User: An arginine, ringed by the binder's N-terminal residues, marks this site on a bacterial TIR domain-containing protein.

The target is: MPVFISYRAKDREIALKIARKFREYSIEFYLDVIDEESINSTSNITEIITKNIKRCTHLIAIISPNTKGSWWVPFEIGEANIINRRICSFAYNTNGYSLTKSNMYLYKSFLPEYLHKWPILLNEKDVDNFILRYNQDNRNNVLLDSINGDSNRFGTLTKEGADDFHNKLKAML

The starting 67-residue minibinder is: LSLQDLSDEEFERAMELFEKAFLEHGHFPLSGSDDELEEQIRAAIAAFEESGDDEDAADLRAILASR

The predicted pose of the binder on its target:
Amino acid sequence: MPVFISYRAKDREIALKIARKFREYSIEFYLDVIDEESINSTSNITEIITKNIKRCTHLIAIISPNTKGSWWVPFEIGEANIINRRICSFAYNTNGYSLTKSNMYLYKSFLPEYLHKWPILLNEKDVDNFILRYNQDNRNNVLLDSINGDSNRFGTLTKEGADDFHNKLKAML
Amino acid sequence: LSLQDLSDEEFERAMELFEKAFLEHGHFPLSGSDDELEEQIRAAIAAFEESGDDEDAADLRAILASR
């Protein structure tokens, strides 16, 4: 069950920290660095993103002030949503003032309101809770949700399975 | 080749070089399942050799050889 990790190049340190933890737990992942200058020069970029999202069951978007003005992070989230991938954000502030559960709604310039539909991870403990839910999702639901064969690896998943993951992870955060 | 077979140093270096291949050569960095990892490393090696970045290509070749 691969996890698609979407991040801006300046957020690489956080992306690699999450990826190292996933490697420790034998969780497959795709690191998807977003650099708007390089991506805008790439032909077939939408086809590449779509192919890679379809290979994943879960998406983590790394969200920070560096995400402001990104065209492609919202695009990737939208594609994952329509095919019922499990979606969450890892959100942090780059200025040393930490995001908390109580204050994160104030940072709408880089953490827009629509991302609160899905779980928001703020720290390493929240990543550990994601891993716990990921393991439950693997045992109980994702293989049963796979409909359209293996050329896209998982096909479109059920909304009910995605909603169950999202609700249960939110309750643990 | 598995991501778990890489040392922490090899992993960090491979991920750095995938990002560089994307940013310098327009090669979209892919870090996939273990089944595709070798193919992705070989594609990045080819991009670096084409541009004359022979040290970067050699580092990725060393990672392939460390299995």

How are its mutants judged?

Model: All structures and outcomes here are computed, not measured. Each mutant is made from, and compared with, the incumbent, the best design so far.

User: Binder Phe28, in a loop, has no steady target contact. Should Phe28 to Trp bind worse than the starting design?

Model: No, predicted binding is about the same, so Phe stays. Trp reaches target Asp32, Ile48 and Ile49, contacts that bring no evident benefit.

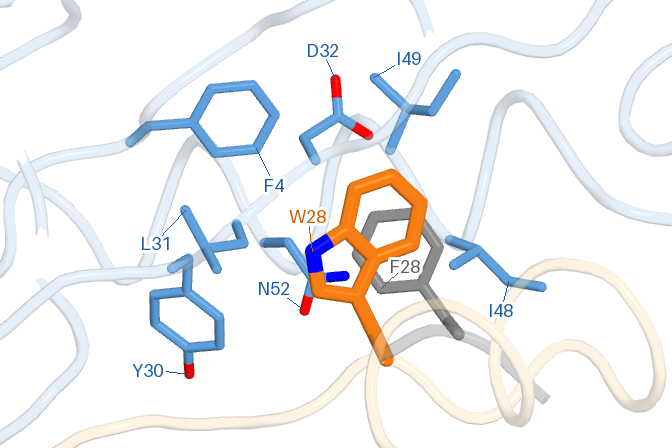
Phe28 to Trp, with the old side chain gray, the new one orange and target residues, including Asp32, Ile48 and Ile49, blue. These views use one predicted model apiece and draw its polar contacts as dashes; only those that persist from model to model count as bonds in the text.

User: Loop residue Gly26 grazes target Thr42. Would Gly26 to Leu make the binder better?

Model: Probably not; it looks unchanged, and Gly stays. Leu finds no steady partner. Binder Pro29 gains target Asn52 while binder Phe22 loses target Ile39, perhaps an even trade.

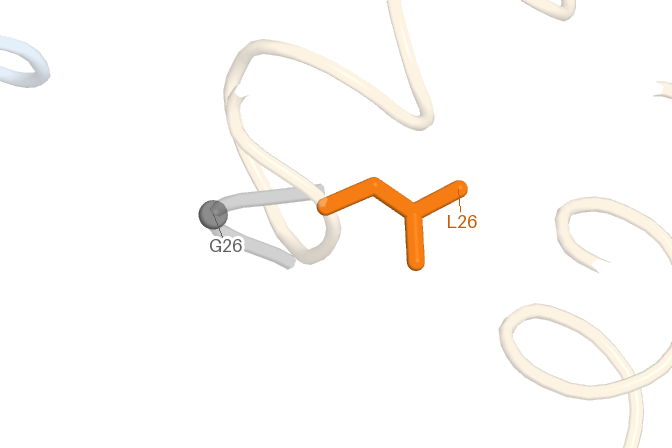
Gly26 to Leu, with no target residue near enough to draw.

User: Tell me whether Phe28 to Tyr, at that unengaged loop position, leaves binding better or worse.

Model: Neither; predicted binding is about equal, and Phe stays. Tyr rests against target Ile48, but as with Trp, reaching this patch seems to add little.

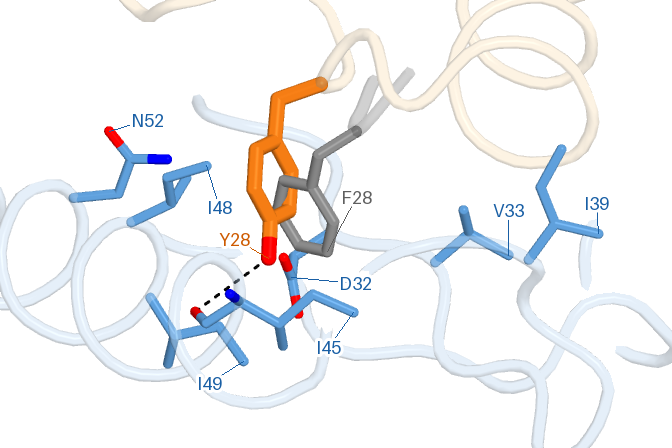
Phe28 to Tyr, near target Ile45, Ile48 and Ile49.

User: Leu23, in the binder's first helix, lies against target Asp35. Could Leu23 to Phe cost some grip?

Model: Yes, the predicted grip loosens, so Leu stays. The mutant cannot be placed reliably on the target, leaving no contacts to explain the loss.

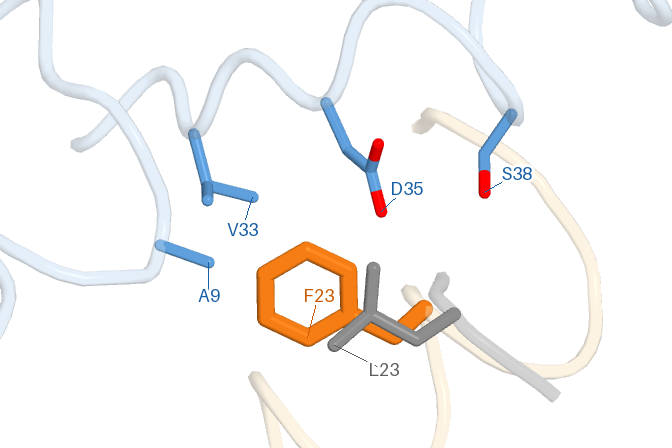
Leu23 to Phe, near target Val33, Asp35 and Ser38.

User: In that helix, Glu16 touches target Arg12, and Phe22 touches target Val33, Ser38 and Ile39. Is it true that Glu16 to Arg with Phe22 to Lys binds more poorly?

Model: No, it is predicted to bind far more strongly and becomes the incumbent. Arg16 forms a salt bridge with target Glu13 and touches target Leu16, though it sits near the like charge of Arg12. Lys22 keeps the Val33 contact and pairs with target Asp32. Complementing these acidic residues probably helps, but neither substitution can be credited alone.

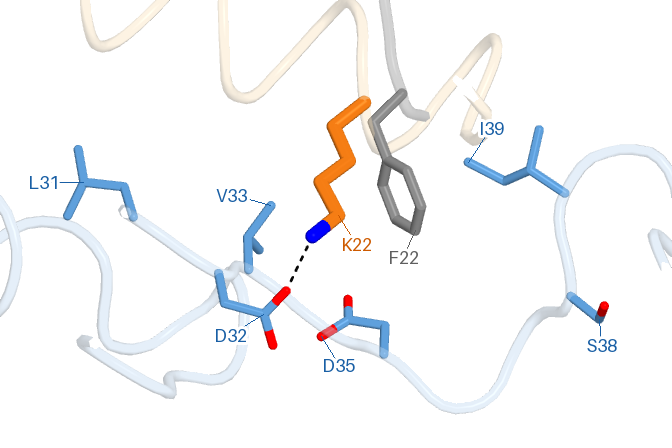
Phe22 to Lys, near target Asp32, Val33 and Asp35.

User: Phe11, also in the first helix, lies against target Ala19, Arg20, Arg23 and Phe29. Is Phe11 to Leu predicted to be an improvement?

Model: Yes, an improvement, and it is carried forward. The binder shifts, and Leu11 settles against target Leu16, Phe29 and Leu31. Binder Asp8 takes over from Glu12 in pairing with target Arg20, and binder Met15 reaches target Tyr7, though hydrogen bonds from binder Leu3 and Gln4 to target Arg23 are lost. The smaller side chain may let the helix seat better on this hydrophobic patch.

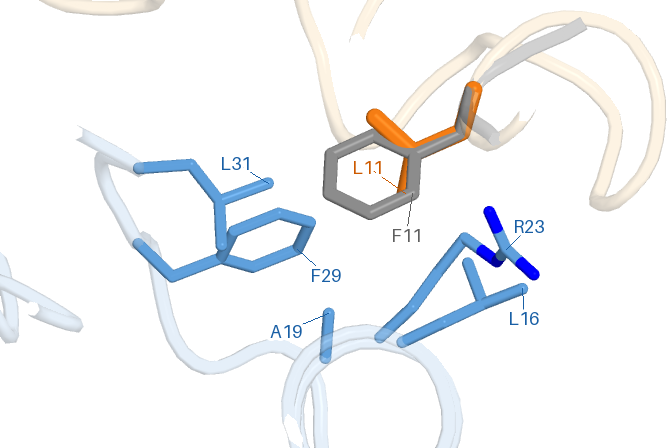
Phe11 to Leu, near target Leu16, Phe29 and Leu31.

User: Binder loop residue Pro29 contacts target Asp32, Ile48 and Asn52. Should Pro29 to Val bind worse than the incumbent?

Model: No, it is expected to bind better, and Val is kept. It exchanges target Ile48 for Tyr30 and retains the other partners. Elsewhere, binder Met15 gains target Ala15 and binder Lys22 gains target Ile34, while binder Leu11 loses target Phe29 and Leu31. Valine favors an extended backbone, which may suit a loop running beside a target strand.

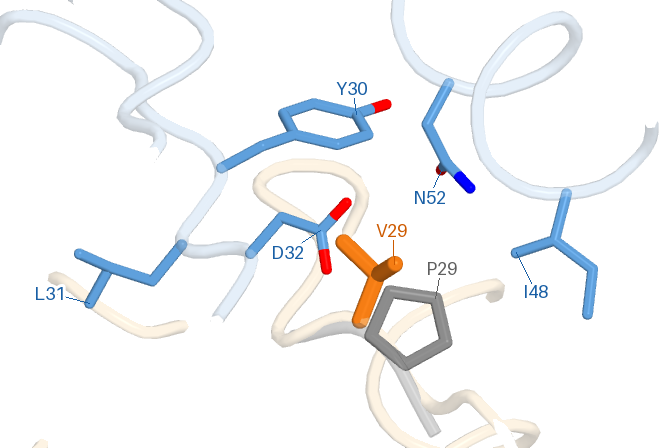
Pro29 to Val, near target Tyr30, Asp32 and Asn52.

User: Binder His25, ending the first helix, brushes target Ser41 and Thr42, and loop residue Gly32 shares a backbone hydrogen bond with target Phe29. Would His25 to Gln with Gly32 to Ile make the binder better?

Model: Probably not; it looks far worse and is dropped. Gln25 has no steady partner, and the binder shifts: Ile32 bonds to the backbone of target Leu31, and binder Leu30 to that of target Val33. Binder Met15 loses target Tyr7 and Arg12. A bulky replacement for glycine may push the backbone pairing out of register, though neither substitution is isolated.

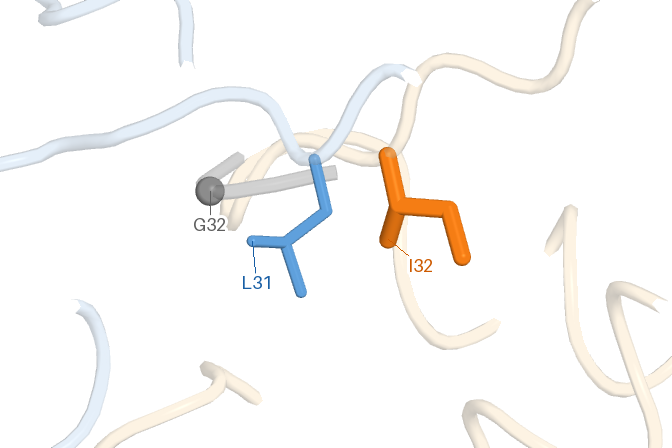
Gly32 to Ile, beside target Leu31.

User: Binder Phe18, in the first helix, skims target Val33, and Glu36, in the second, forms a salt bridge with target Arg55. Does Phe18 to Met with Glu36 to Asn leave binding better or worse?

Model: Far worse in the prediction, so the incumbent stands. Met18 makes no steady contact, and neutral Asn36 touches Arg55 without the salt bridge. Binder Glu19 also loses its hydrogen bond to target Tyr7 and its packing against target Arg12 and Val33. Either substitution could contribute.

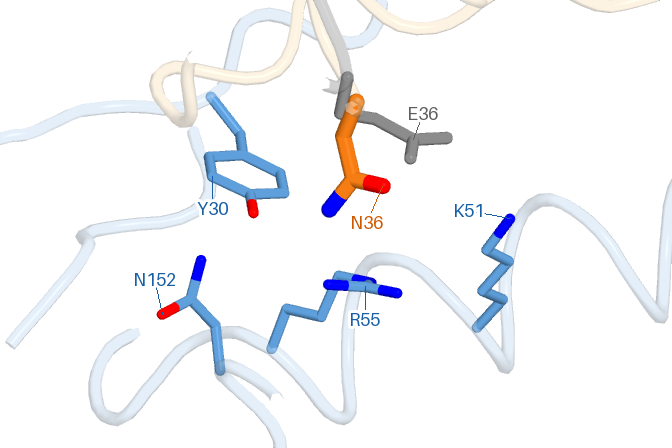
Glu36 to Asn, near target Tyr30, Lys51 and Arg55.

User: Binder Asp35, in the second helix, has no steady target partner. Could Asp35 to Glu cost some grip?

Model: No, the modelled grip stays as before, and Asp remains. Glu carries the same charge and is equally unengaged, which probably explains it.

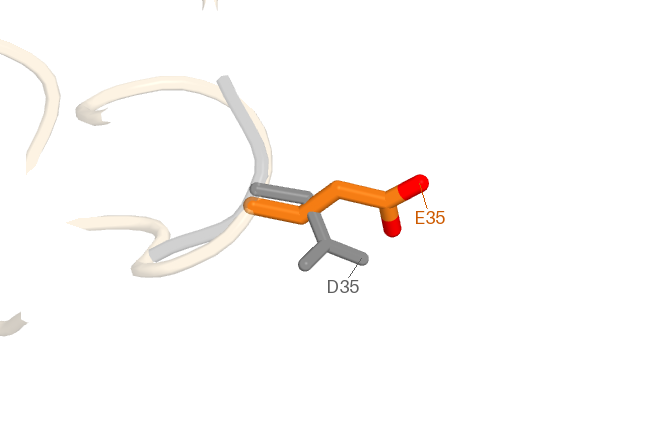
Asp35 to Glu, with no target residue close enough to show.

User: Ser7, in the binder's opening loop, only brushes target Arg23. Is it true that Ser7 to Thr binds more poorly?

Model: No, predicted binding is comparable, so Ser stays. Thr makes the same glancing contact, and its extra methyl group apparently adds nothing.

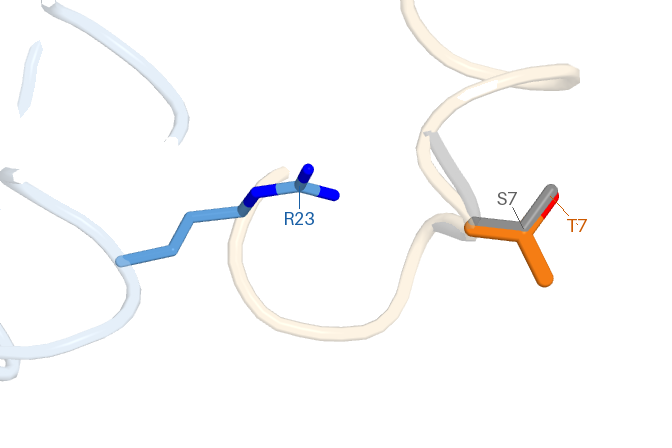
Ser7 to Thr, beside target Arg23.

User: Binder Leu23 now hydrogen-bonds through its backbone to target Ser38. Is Leu23 to Arg predicted to be an improvement?

Model: No, roughly equal, and Leu stays. Arg keeps that bond, presumably because it needs no particular side chain. Phe fares worse in the starting design, however, so the position may not accept everything.

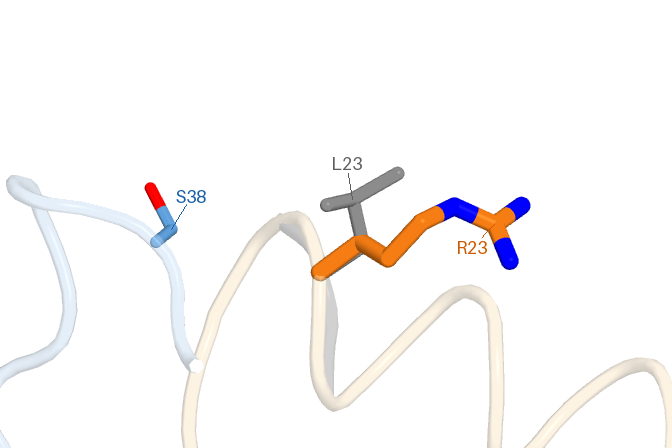
Leu23 to Arg, beside target Ser38.

User: Leu3, in the binder's opening loop, rests on target Phe29. Should Leu3 to Val bind worse?

Model: Yes, it is predicted to be worse, so Leu stays. Val still touches Phe29, and contacts are even gained elsewhere, so the contacts do not explain the result. The shorter side chain may cover the ring less well.

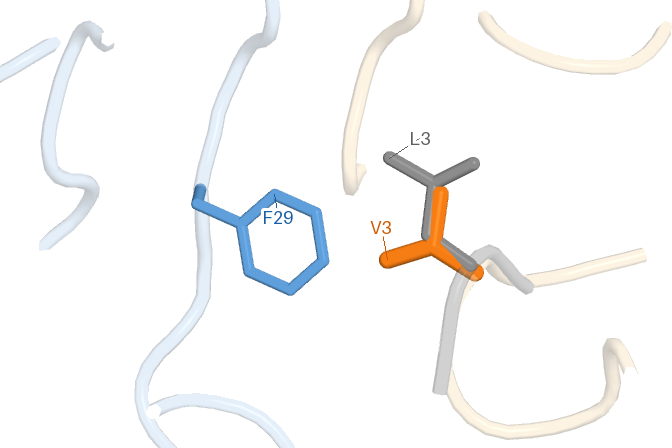
Leu3 to Val, beside target Phe29.

User: In the binder's first helix, Glu19 hydrogen-bonds to target Tyr7, pairs with Arg12 and touches Ala9 and Val33. Binder Lys22 lies along target Val33, Ile34 and Asp35. Would Glu19 to Asp with Lys22 to Leu make the binder better?

Model: Probably not; it looks far worse and is dropped. Asp19 keeps the polar bonds but packs only against Ala9, while Leu22 retains the lysine's neighbors. Binder Asp8 loses its salt bridge to target Arg20, and binder Met15 loses target Tyr7. Shorter reach at 19, lost positive charge at 22, or both may be responsible.

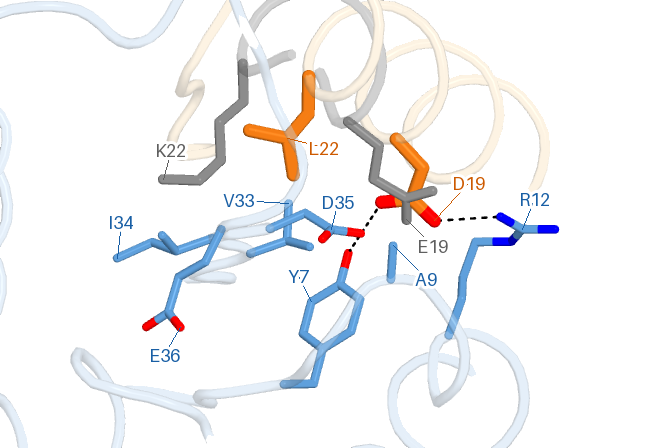
Glu19 to Asp and Lys22 to Leu, near target Tyr7, Arg12, Val33 and Asp35.

User: Binder loop residue Gln4 touches target Arg23 and hydrogen-bonds to the backbone of target Ile27. Tell me whether Gln4 to Arg binds better or worse.

Model: Neither; predicted binding is about equal, and Gln stays. Arg bonds to the backbone of target Ser26 instead, perhaps an equivalent exchange, although binder Leu23 loses its bond to target Ser38.

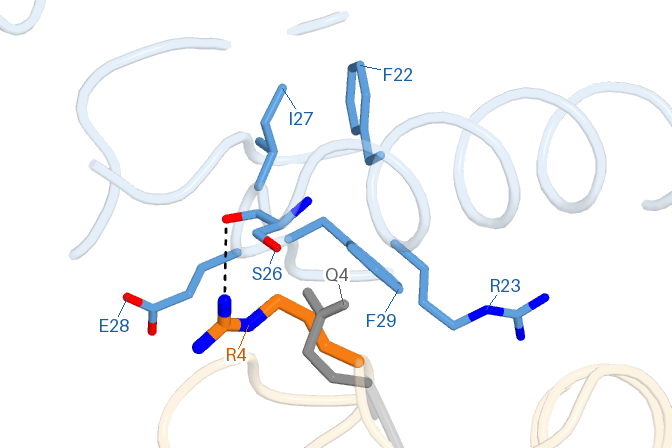
Gln4 to Arg, near target Arg23, Ser26 and Ile27.

User: Binder Glu36 still pairs with target Arg55. Could Glu36 to Asn alone cost some grip?

Model: Yes, the predicted grip loosens, and Glu stays. Asn only grazes target Asn52 and Arg55, suggesting that the salt bridge matters. The loss is smaller than when Phe18 to Met accompanies it, so that substitution probably does harm too.

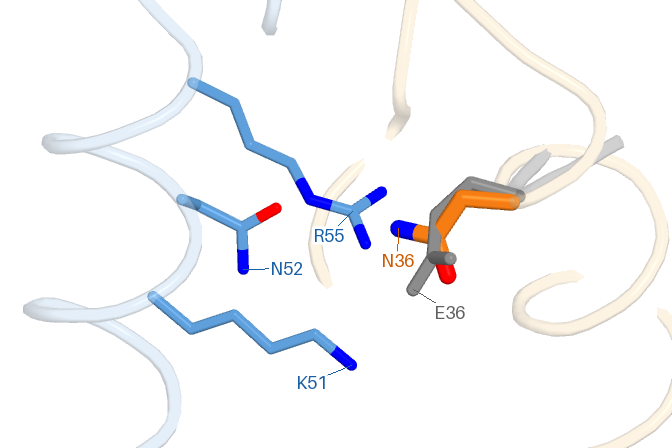
Glu36 to Asn, near target Lys51, Asn52 and Arg55.

User: Which design is best overall?

Model: The one carrying Phe11 to Leu, Glu16 to Arg, Phe22 to Lys and Pro29 to Val. It is predicted to bind far better than the start, with a confidently modelled interface.

Its sequence is: LSLQDLSDEELERAMRLFEKAKLEHGHFVLSGSDDELEEQIRAAIAAFEESGDDEDAADLRAILASR

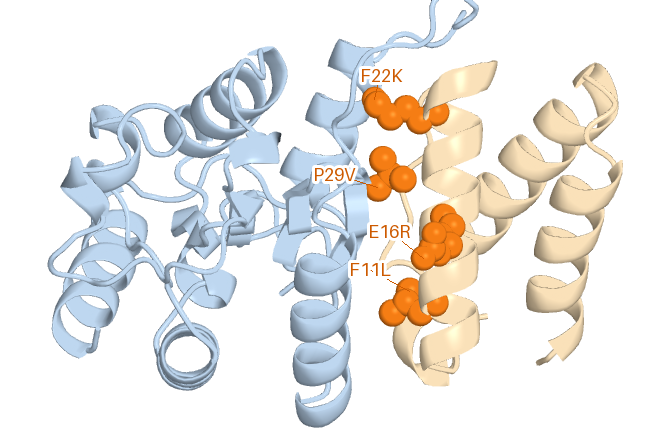
The whole final complex, with the target pale blue, the binder pale orange and the substituted side chains as orange spheres.

User: What does this target want from a binder?

Model: The predictions favor a helix with aliphatic Leu11 and flexible Met15 on the hydrophobic patch around target Leu16, and Leu3 on target Phe29. Acidic binder residues meet the target's arginines: Asp8 pairs with Arg20 and Arg23, Glu19 with Arg12, and Glu36 with Arg55. Basic Arg16 and Lys22 are favored as a pair, although their initial salt bridges are absent from the final model. In the binder's central loop, Val29 lies against the target strand, while Leu30 and Gly32 bond to its backbone.

The predictions disfavor Val at binder position 3, Asn at 36 and, in the starting design, Phe at 23. They strongly disfavor the pairs Gln25 with Ile32, Met18 with Asn36, and Asp19 with Leu22. The substitutions tried at positions 4, 7, 26, 28 and 35 make little predicted difference.